Fitting a minibinder to a bacterial enoyl-(acyl carrier protein) reductase

A protein surface that mixes exposed backbone, oily side chains and charged groups poses an awkward chemical problem: a partner has to displace water without leaving polar atoms stranded. The site considered here, on a bacterial enoyl-(acyl carrier protein) reductase, spreads that mixture over a strand and the nearby helices and loops.

The target sequence: MPHLKPGAAIINTSSVEAYTPSEAFLDYAQTKACIVAFTKSLAKQVAEQGIRVNAVAPGPFWTPMQTTGWADFSRFGNETPLGRPGQPAELGPLYVFLASQESSYATGQVYGASGGEGQP

The starting design, a 76-residue minibinder: SNKNLFGPKDKYSPPLFINFPAADYSLREVRELAESVARYMREYLERKVGRKVKEINVRIEERDGVYTIIHEARFP

Computed backbone of the complex, before any changes:
Amino acid sequence: MPHLKPGAAIINTSSVEAYTPSEAFLDYAQTKACIVAFTKSLAKQVAEQGIRVNAVAPGPFWTPMQTTGWADFSRFGNETPLGRPGQPAELGPLYVFLASQESSYATGQVYGASGGEGQP
Amino acid sequence: SNKNLFGPKDKYSPPLFINFPAADYSLREVRELAESVARYMREYLERKVGRKVKEINVRIEERDGVYTIIHEARFP
């Protein structure tokens, strides 16, 4: 259990599948949609403690998945508007922004980082 | 002034918690993000907040099917 202190930031990781689900991965899309709802509810519960809670929704290709199954479909980063998958380093600034004072009014929100694919 | 919740005498920043469903992300992917965030966190704190950073403490926990990365800056 993480310690919850004033000024702490919690960032959950969802997916573009929460908003543009594929027919092949119903369980994945359902799980990612639940993370969105959880993020919003938790943000309301802890806001008075000075704790912000947001989610990042990466495109399905921002990291290579080494597990089996649906991973073949998640390698379509070449079909994003930016034409490529993202790299983990490209998400770092977003997470730091959401932790920092520069996003002090942002809580309960979902932020896409998907190369233009599948955002709310 | 800007409310980053860092007093001039604070030795540590507030922690940052980043959660990933373990079923969807490998530990390798989680570690790569943890390193990227640590690099950008140091850059942000030193460049924009103006606080020298001694180190960024990073740990990764797994509980109930979730990886959690915990970042915390330590100041001199």
């Amino acid at each position: 259990m993480p310690h919850l202190k004033p000024g702490a930031a919690i960032i959950n990781t969802s997916s573009v599948e929460a908003y543009t689900p594929s027919e092949a991965f119903l369980d994945y899309a359902q799980t990612k949609a639940c993370i969105v709802a959880f993020t919003k509810s938790l943000a309301k519960q802890v806001a008075e403690q000075g704790i912000r809670v947001n989610a990042v929704a990466p495109g399905p290709f921002w990291t290579p998945m080494q597990t089996t199954g649906w991973a073949d479909f998640s390698r379509f980063g070449n079909e994003t508007p930016l034409g490529r998958p993202g790299q983990p380093a490209e998400l770092g600034p977003l997470y730091v922004f959401l932790a920092s004072q520069e996003s002090s009014y942002a809580t309960g929100q979902v932020y896409g980082a998907s190369g233009g694919e599948g955002q709310p | 002034s800007n409310k980053n919740l860092f007093g001039p005498k604070d030795k540590y920043s507030p922690p940052l918690f980043i959660n990933f469903p373990a079923a969807d992300y490998s530990l390798r992917e989680v570690r790569e993000l943890a390193e990227s965030v640590a690099r950008y966190m140091r850059e942000y704190l030193e460049r924009k907040v103006g606080r020298k950073v001694k180190e960024i403490n990073v740990r990764i926990e797994e509980r109930d099917g979730v990886y959690t990365i915990i970042h915390e800056a330590r100041f001199p």

All structures and changes in binding described here are computed predictions, and none is confirmed by measurement.

At the start, the binder's first strand pairs with the target strand from Ala9 to Thr13, while its first helix lies against the target's helical surface around Tyr95. Each variant makes two substitutions in the binder and is compared with the baseline, the best design so far.

Is changing phenylalanine 17 to histidine and aspartate 24 to glutamate beneficial, detrimental or neutral?

Prediction: Detrimental, so the baseline stays. Binder Phe17 rests on target Ile10 within the strand pairing, and binder Asp24 touches target Tyr28 and forms a salt bridge with target Lys32. The variant cannot be placed reliably on the target. Either histidine's polarity or glutamate's extra length could be responsible.

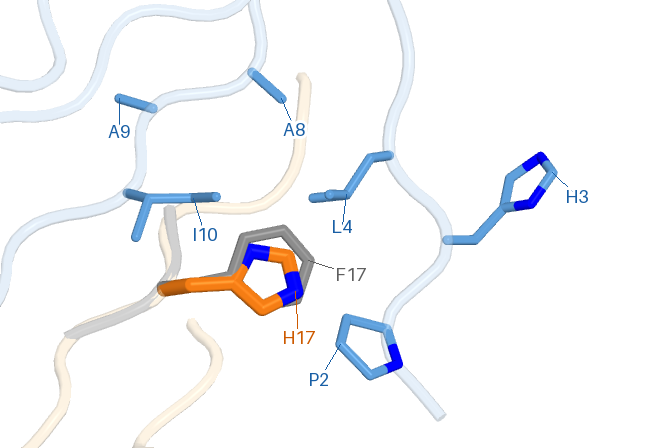
Phenylalanine 17 (gray) to histidine (orange), with target residues including Leu4, Ala9 and Ile10 in blue. Throughout, dashed lines are the polar contacts of just the one model drawn; some don't hold up in repeat predictions, and the text doesn't count them.

Suppose serine 26 goes to glutamine and glutamate 29 to alanine. What happens to binding?

Prediction: It likely improves, and both substitutions enter the baseline. Binder Gln26 reaches target Met65, where serine has no lasting contact, while binder Ala29 gives up glutamate's contacts with target Thr63 and Pro64. Longer reach may help, as may removing a charge beside this fairly nonpolar loop.

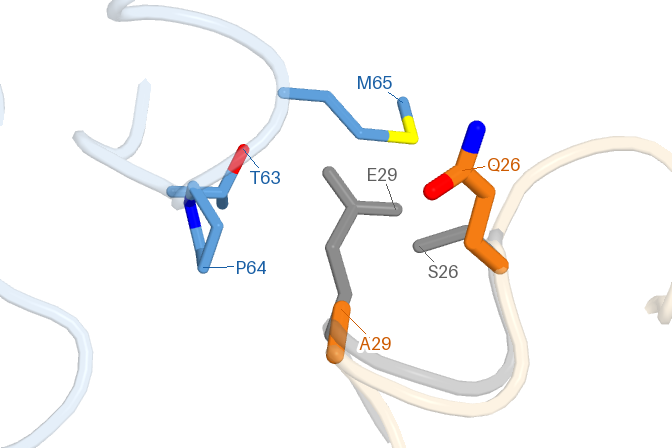
Serine 26 to glutamine and glutamate 29 to alanine, beside target Thr63, Pro64 and Met65.

What happens to affinity when valine 37 changes to isoleucine and lysine 48 to leucine?

Prediction: Computed affinity falls sharply, and neither is kept. Binder residue 37 meets target Tyr95 either way, but leucine cannot replace the salt bridge from binder Lys48 to target Glu102. That loss is the likelier cause, although isoleucine's added bulk could contribute.

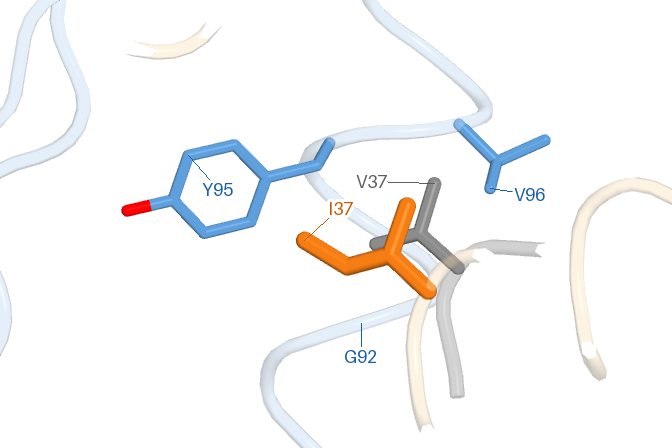
Valine 37 to isoleucine, near target Gly92, Tyr95 and Val96.

Is changing phenylalanine 17 to tryptophan and phenylalanine 20 to methionine likely to hurt the interaction?

Prediction: Yes, it likely does, so the baseline stands. Binder Trp17 preserves the strand pairing and the contacts with target Leu4 and Ile10, and binder Met20 still meets target Thr13. However, binder Pro21 loses target Ile35, suggesting that the strand's end sits differently.

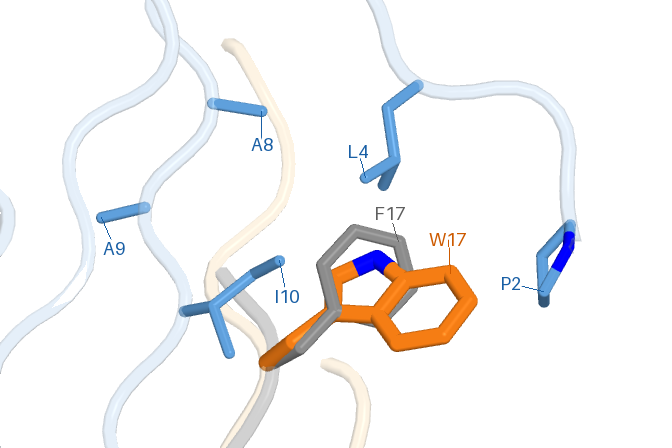
Phenylalanine 17 to tryptophan, near target Pro2, Leu4 and Ile10.

Which label fits phenylalanine 17 to leucine with methionine 41 to tyrosine: beneficial, detrimental or neutral?

Prediction: Detrimental, and both are dropped. Binder Leu17 retains phenylalanine's contacts and adds target Pro2, while binder Tyr41 settles against target Val96, which methionine only grazes. These added contacts do not explain the decline.

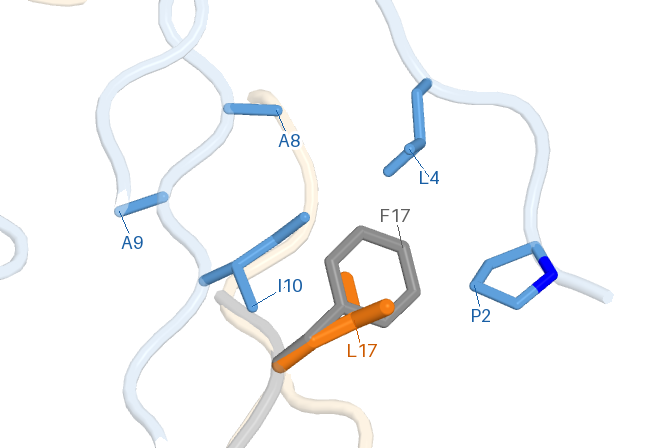
Phenylalanine 17 to leucine, near target Pro2, Leu4 and Ile10.

Suppose isoleucine 18 goes to leucine and tyrosine 25 to phenylalanine. How does binding respond?

Prediction: It probably weakens, leaving the baseline unchanged. Binder residues 18 and 25 still meet target Tyr95 and Thr13, respectively. Elsewhere, binder Phe20 gains target Tyr95, but binder Leu16, Pro21 and Leu33 lose target Ala9, Ile35 and Tyr95, respectively. Even conservative substitutions appear able to unsettle the surrounding packing.

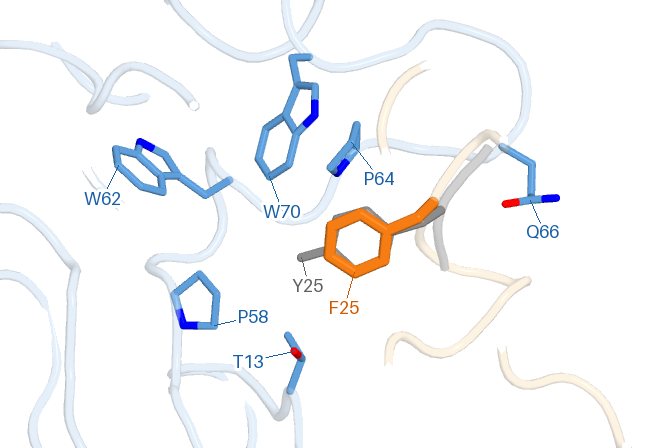
Tyrosine 25 to phenylalanine, near target Thr13, Trp62 and Pro64.

How does affinity respond to changing phenylalanine 17 to tyrosine and proline 21 to arginine?

Prediction: Modelled affinity rises, making this the new baseline. Binder Tyr17 keeps the ring's contacts, adds target Pro2 and hydrogen bonds to the backbone of target His3. Binder Arg21 lies against target Thr31, whereas proline meets target Ile35. The gain could come from the new hydroxyl, from replacing a rigid proline in a strand, or both.

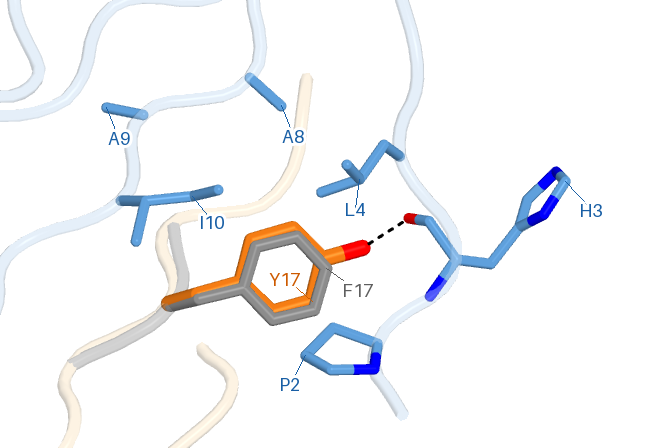
Phenylalanine 17 to tyrosine, near target Pro2, His3, Leu4 and Ile10.

Would changing proline 15 to aspartate and tyrosine 17 to aspartate hurt the interaction?

Prediction: Yes, probably severely, and neither is kept. In the baseline, these binder residues pair with the backbone of target Ala9 and Ile11 and cover nonpolar target residues including Leu4, Ala8 and Ile10. No dependable bound arrangement emerges for the variant, plausibly because burying carboxylates on that oily patch is costly.

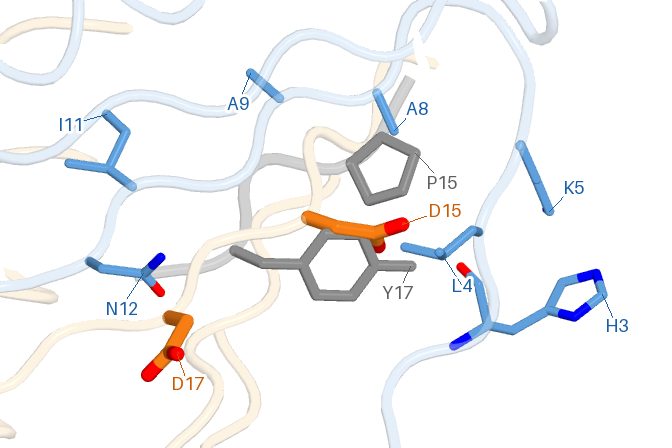
Proline 15 and tyrosine 17 to aspartate, with the variant laid onto the earlier design's pose near target Leu4, Ala8 and Ala9.

Is phenylalanine 20 to methionine, together with arginine 39 to histidine, beneficial, detrimental or neutral?

Prediction: Beneficial, and both are carried forward. The contacts offer no clear reason. Binder Met20 only brushes target Thr13 and Met65, where phenylalanine rests on Thr13, and binder residue 39 has no stable target partner either way. Binder Tyr17 also loses its hydrogen bond to target His3, and binder Leu5 leaves target Ser100. Met20 fares worse in the earlier Trp17 variant, so its company seems to matter.

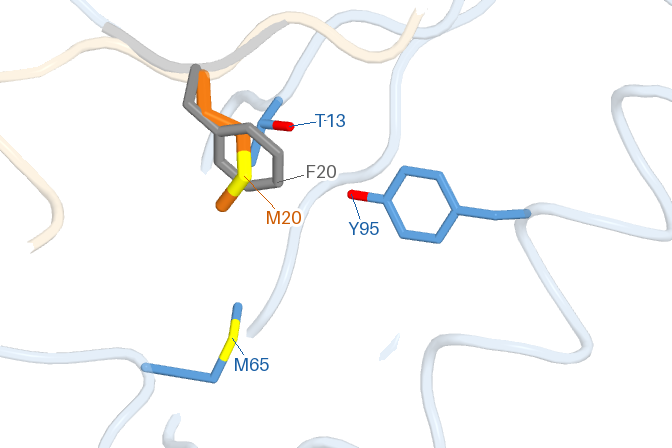
Phenylalanine 20 to methionine, near target Thr13, Met65 and Tyr95.

If methionine 20 goes to aspartate and glutamate 32 to threonine, what happens to binding?

Prediction: It probably weakens greatly, so the baseline stays. Binder Asp20 meets target Thr13 and forms a salt bridge with target Lys32, while binder residue 32 shifts from target Pro64 to Pro88. Binder Arg21 and Tyr25 lose target Ile35 and Thr13, respectively. The salt bridge may not repay the lost packing and the cost of stripping water from aspartate.

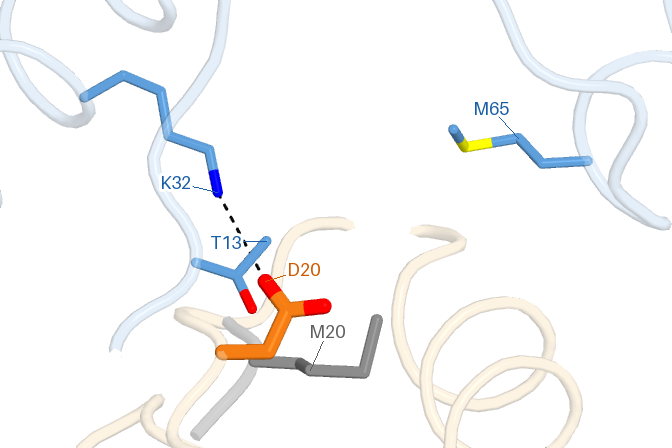
Methionine 20 to aspartate, near target Thr13, Lys32 and Met65.

What happens to affinity with proline 14 to alanine and alanine 29 to glycine?

Prediction: Expected affinity holds about steady, and the baseline is retained. Binder Ala14 touches target Gly7 as proline does. Binder Ala29, by now resting on target Pro64 and Met65, becomes a glycine that only skims Pro64. Gains elsewhere, such as binder Pro15 against target Lys5, may compensate.

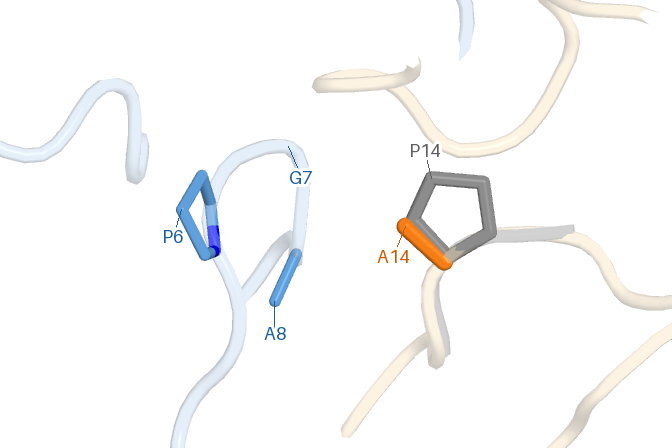
Proline 14 to alanine, beside target Pro6, Gly7 and Ala8.

Is the interaction likely to suffer from tyrosine 17 to phenylalanine and tyrosine 40 to leucine?

Prediction: No, it probably stays about the same, and the baseline stands. Binder Phe17 still covers target Leu4 and Ile10, and binder Leu40 still covers target Gly92 and Pro93. Nonpolar surface seems sufficient at both positions here, although new contacts with target Pro2 and Lys5 could mask a cost.

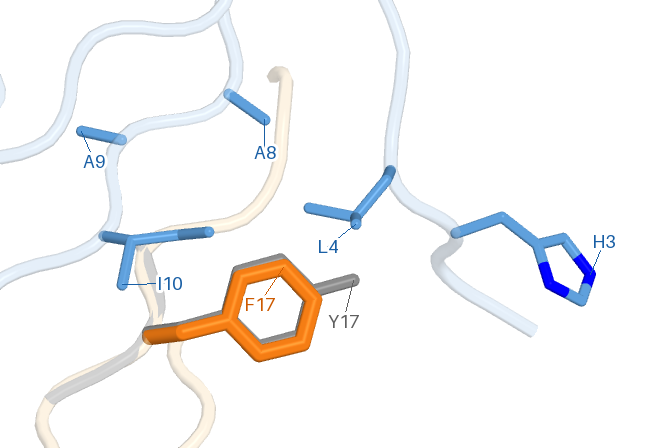
Tyrosine 17 to phenylalanine, near target His3, Leu4 and Ile10.

Beneficial, detrimental or neutral: which describes lysine 3 to tyrosine with serine 36 to alanine?

Prediction: Roughly neutral, so neither is adopted. Binder residue 3 loses a glancing contact with target Gln101, and binder Ala36, like serine, sits lightly against target Pro88, Ala89 and Gly92. Neither original side chain appears to contribute much.

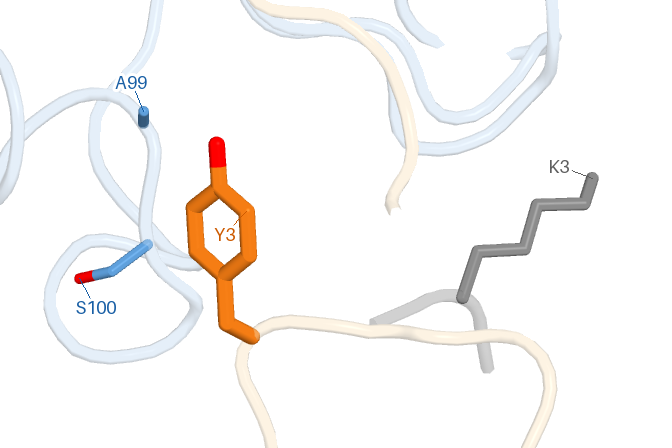
Lysine 3 to tyrosine, with the old binder laid onto the new pose near target Ala99 and Ser100.

Suppose methionine 20 goes to glutamine and arginine 21 to tyrosine. What becomes of binding?

Prediction: It likely becomes far weaker, and both are dropped. Binder Gln20 gains a hydrogen bond to target Thr13, but binder Tyr25 loses its contact there. Binder Tyr21 keeps target Ile35 and loses target Thr31. The new polar contact may be a poor trade for that packing.

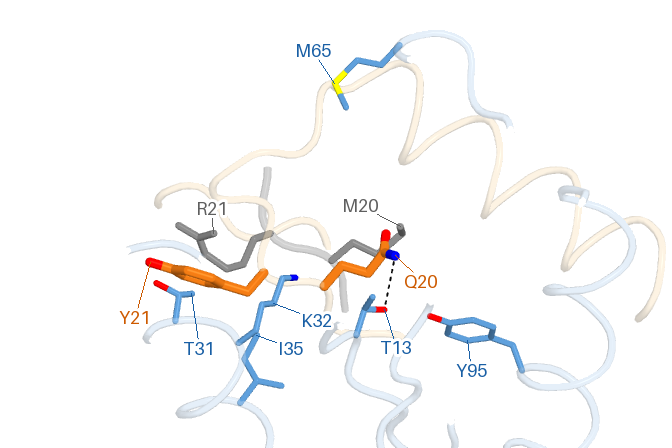
Methionine 20 to glutamine and arginine 21 to tyrosine, near target Thr13, Thr31 and Ile35.

Where does affinity go when asparagine 19 changes to aspartate and serine 36 to lysine?

Prediction: Computed affinity falls steeply, so the baseline stays. Binder Asn19 pairs with the backbone of target Ile11 and Thr13 and hydrogen bonds to target Asn12, whereas the variant has no trustworthy placement. Aspartate replaces a side-chain hydrogen bond donor with a charge, and lysine may crowd the target helix around Ala89. Either could disrupt the fit.

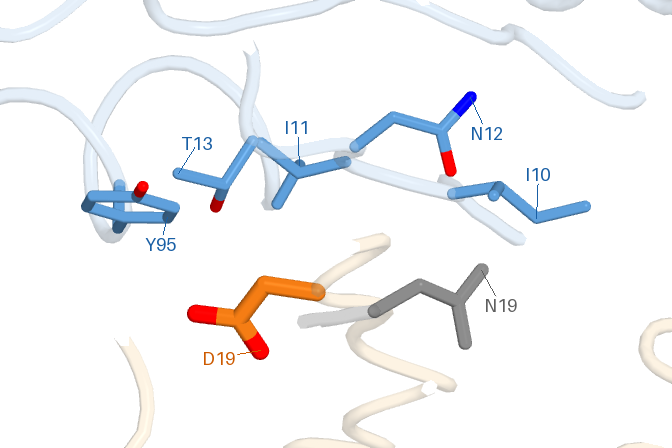
Asparagine 19 to aspartate, near target Ile11, Asn12 and Thr13.

Would tyrosine 17 to phenylalanine with glutamine 26 to leucine harm the interaction?

Prediction: Yes, likely by a large margin, and neither is kept. The binder adopts a different pose, in which its Phe17 loses the strand pairing and only grazes target Gly7, Ala8 and Ala9. Binder Leu26 lacks glutamine's contact with target Thr67. Since Phe17 is tolerated alongside Leu40, suspicion falls on Leu26, though it is never tested alone.

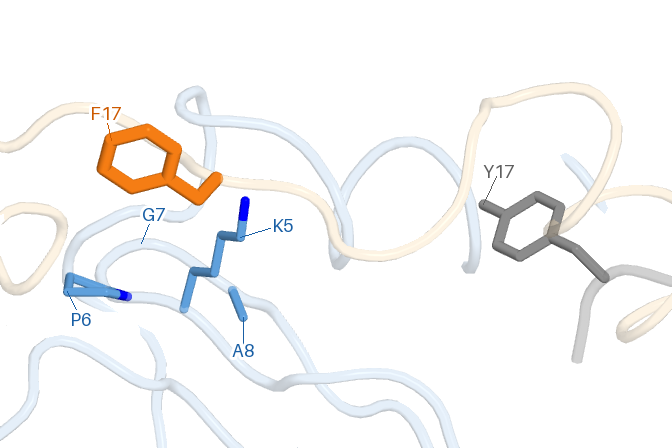
Tyrosine 17 to phenylalanine, with the old binder laid onto the new pose near target Pro6, Gly7 and Ala8.

Is changing leucine 33 to methionine and methionine 41 to glutamine beneficial, detrimental or neutral?

Prediction: Detrimental, so the baseline holds. Binder Met33 keeps target Tyr95 but trades target Met65 for Leu91, and binder residue 41 remains at the fringe of target Val96. Binder Tyr17 even regains its hydrogen bond to target His3. The cost may lie in methionine's flexibility or in placing a polar amide beside valine.

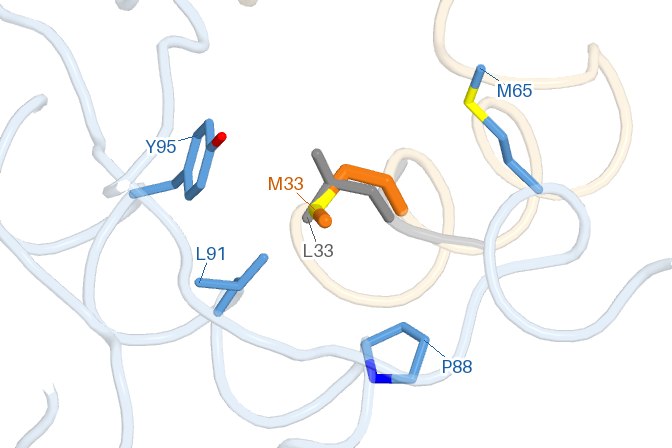
Leucine 33 to methionine, near target Met65, Leu91 and Tyr95.

The best design overall carries phenylalanine 17 to tyrosine, phenylalanine 20 to methionine, proline 21 to arginine, serine 26 to glutamine, glutamate 29 to alanine and arginine 39 to histidine. It is predicted to be far better than the start, with a confidently modelled interface.

Its sequence: SNKNLFGPKDKYSPPLYINMRAADYQLRAVRELAESVAHYMREYLERKVGRKVKEINVRIEERDGVYTIIHEARFP

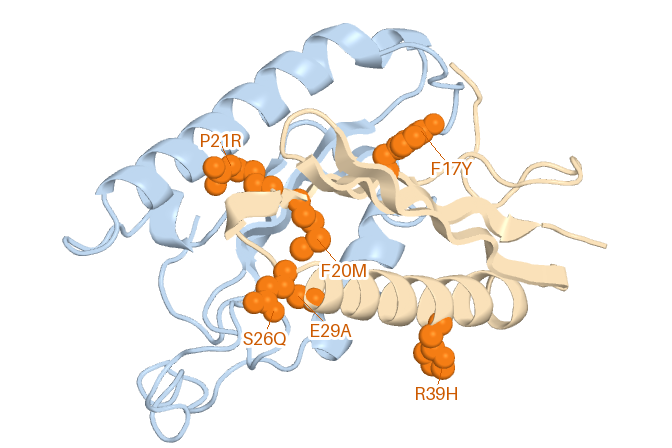
The final complex, with the target pale blue, the binder pale orange and side chains that differ from the start as orange spheres.

Against this target, the predictions favor a binder strand that pairs with target Ala9 to Thr13. Binder Leu16 and Ile18 supply nonpolar packing, and binder Asn19 offers a neutral amide to target Asn12. At binder position 17, tyrosine or phenylalanine suits target Leu4 and Ile10, while variants carrying histidine, tryptophan, leucine or aspartate fare worse. The best combination continues with a nonpolar methionine at binder position 20, arginine at 21 against target Thr31 and Ile35, and glutamine at 26 near target Thr67.

Along the binder helix, the predictions favor small residues at 29 and 36, with Leu33 and Val37 against target Tyr95, tyrosine or leucine at 40 over target Gly92 and Pro93, and Tyr44 over target Val96. Salt bridges join binder Asp24 to target Lys32 and binder Lys48 to target Glu102.

The predictions argue against aspartate at binder positions 15, 17, 19 and 20, glutamine at 20, and leucine in place of Gln26 or Lys48. Because every substitution arrives with a partner, each of these preferences is an inference. They also caution against judging a design by one attractive contact, since several variants gain a hydrogen bond or salt bridge and still fare worse.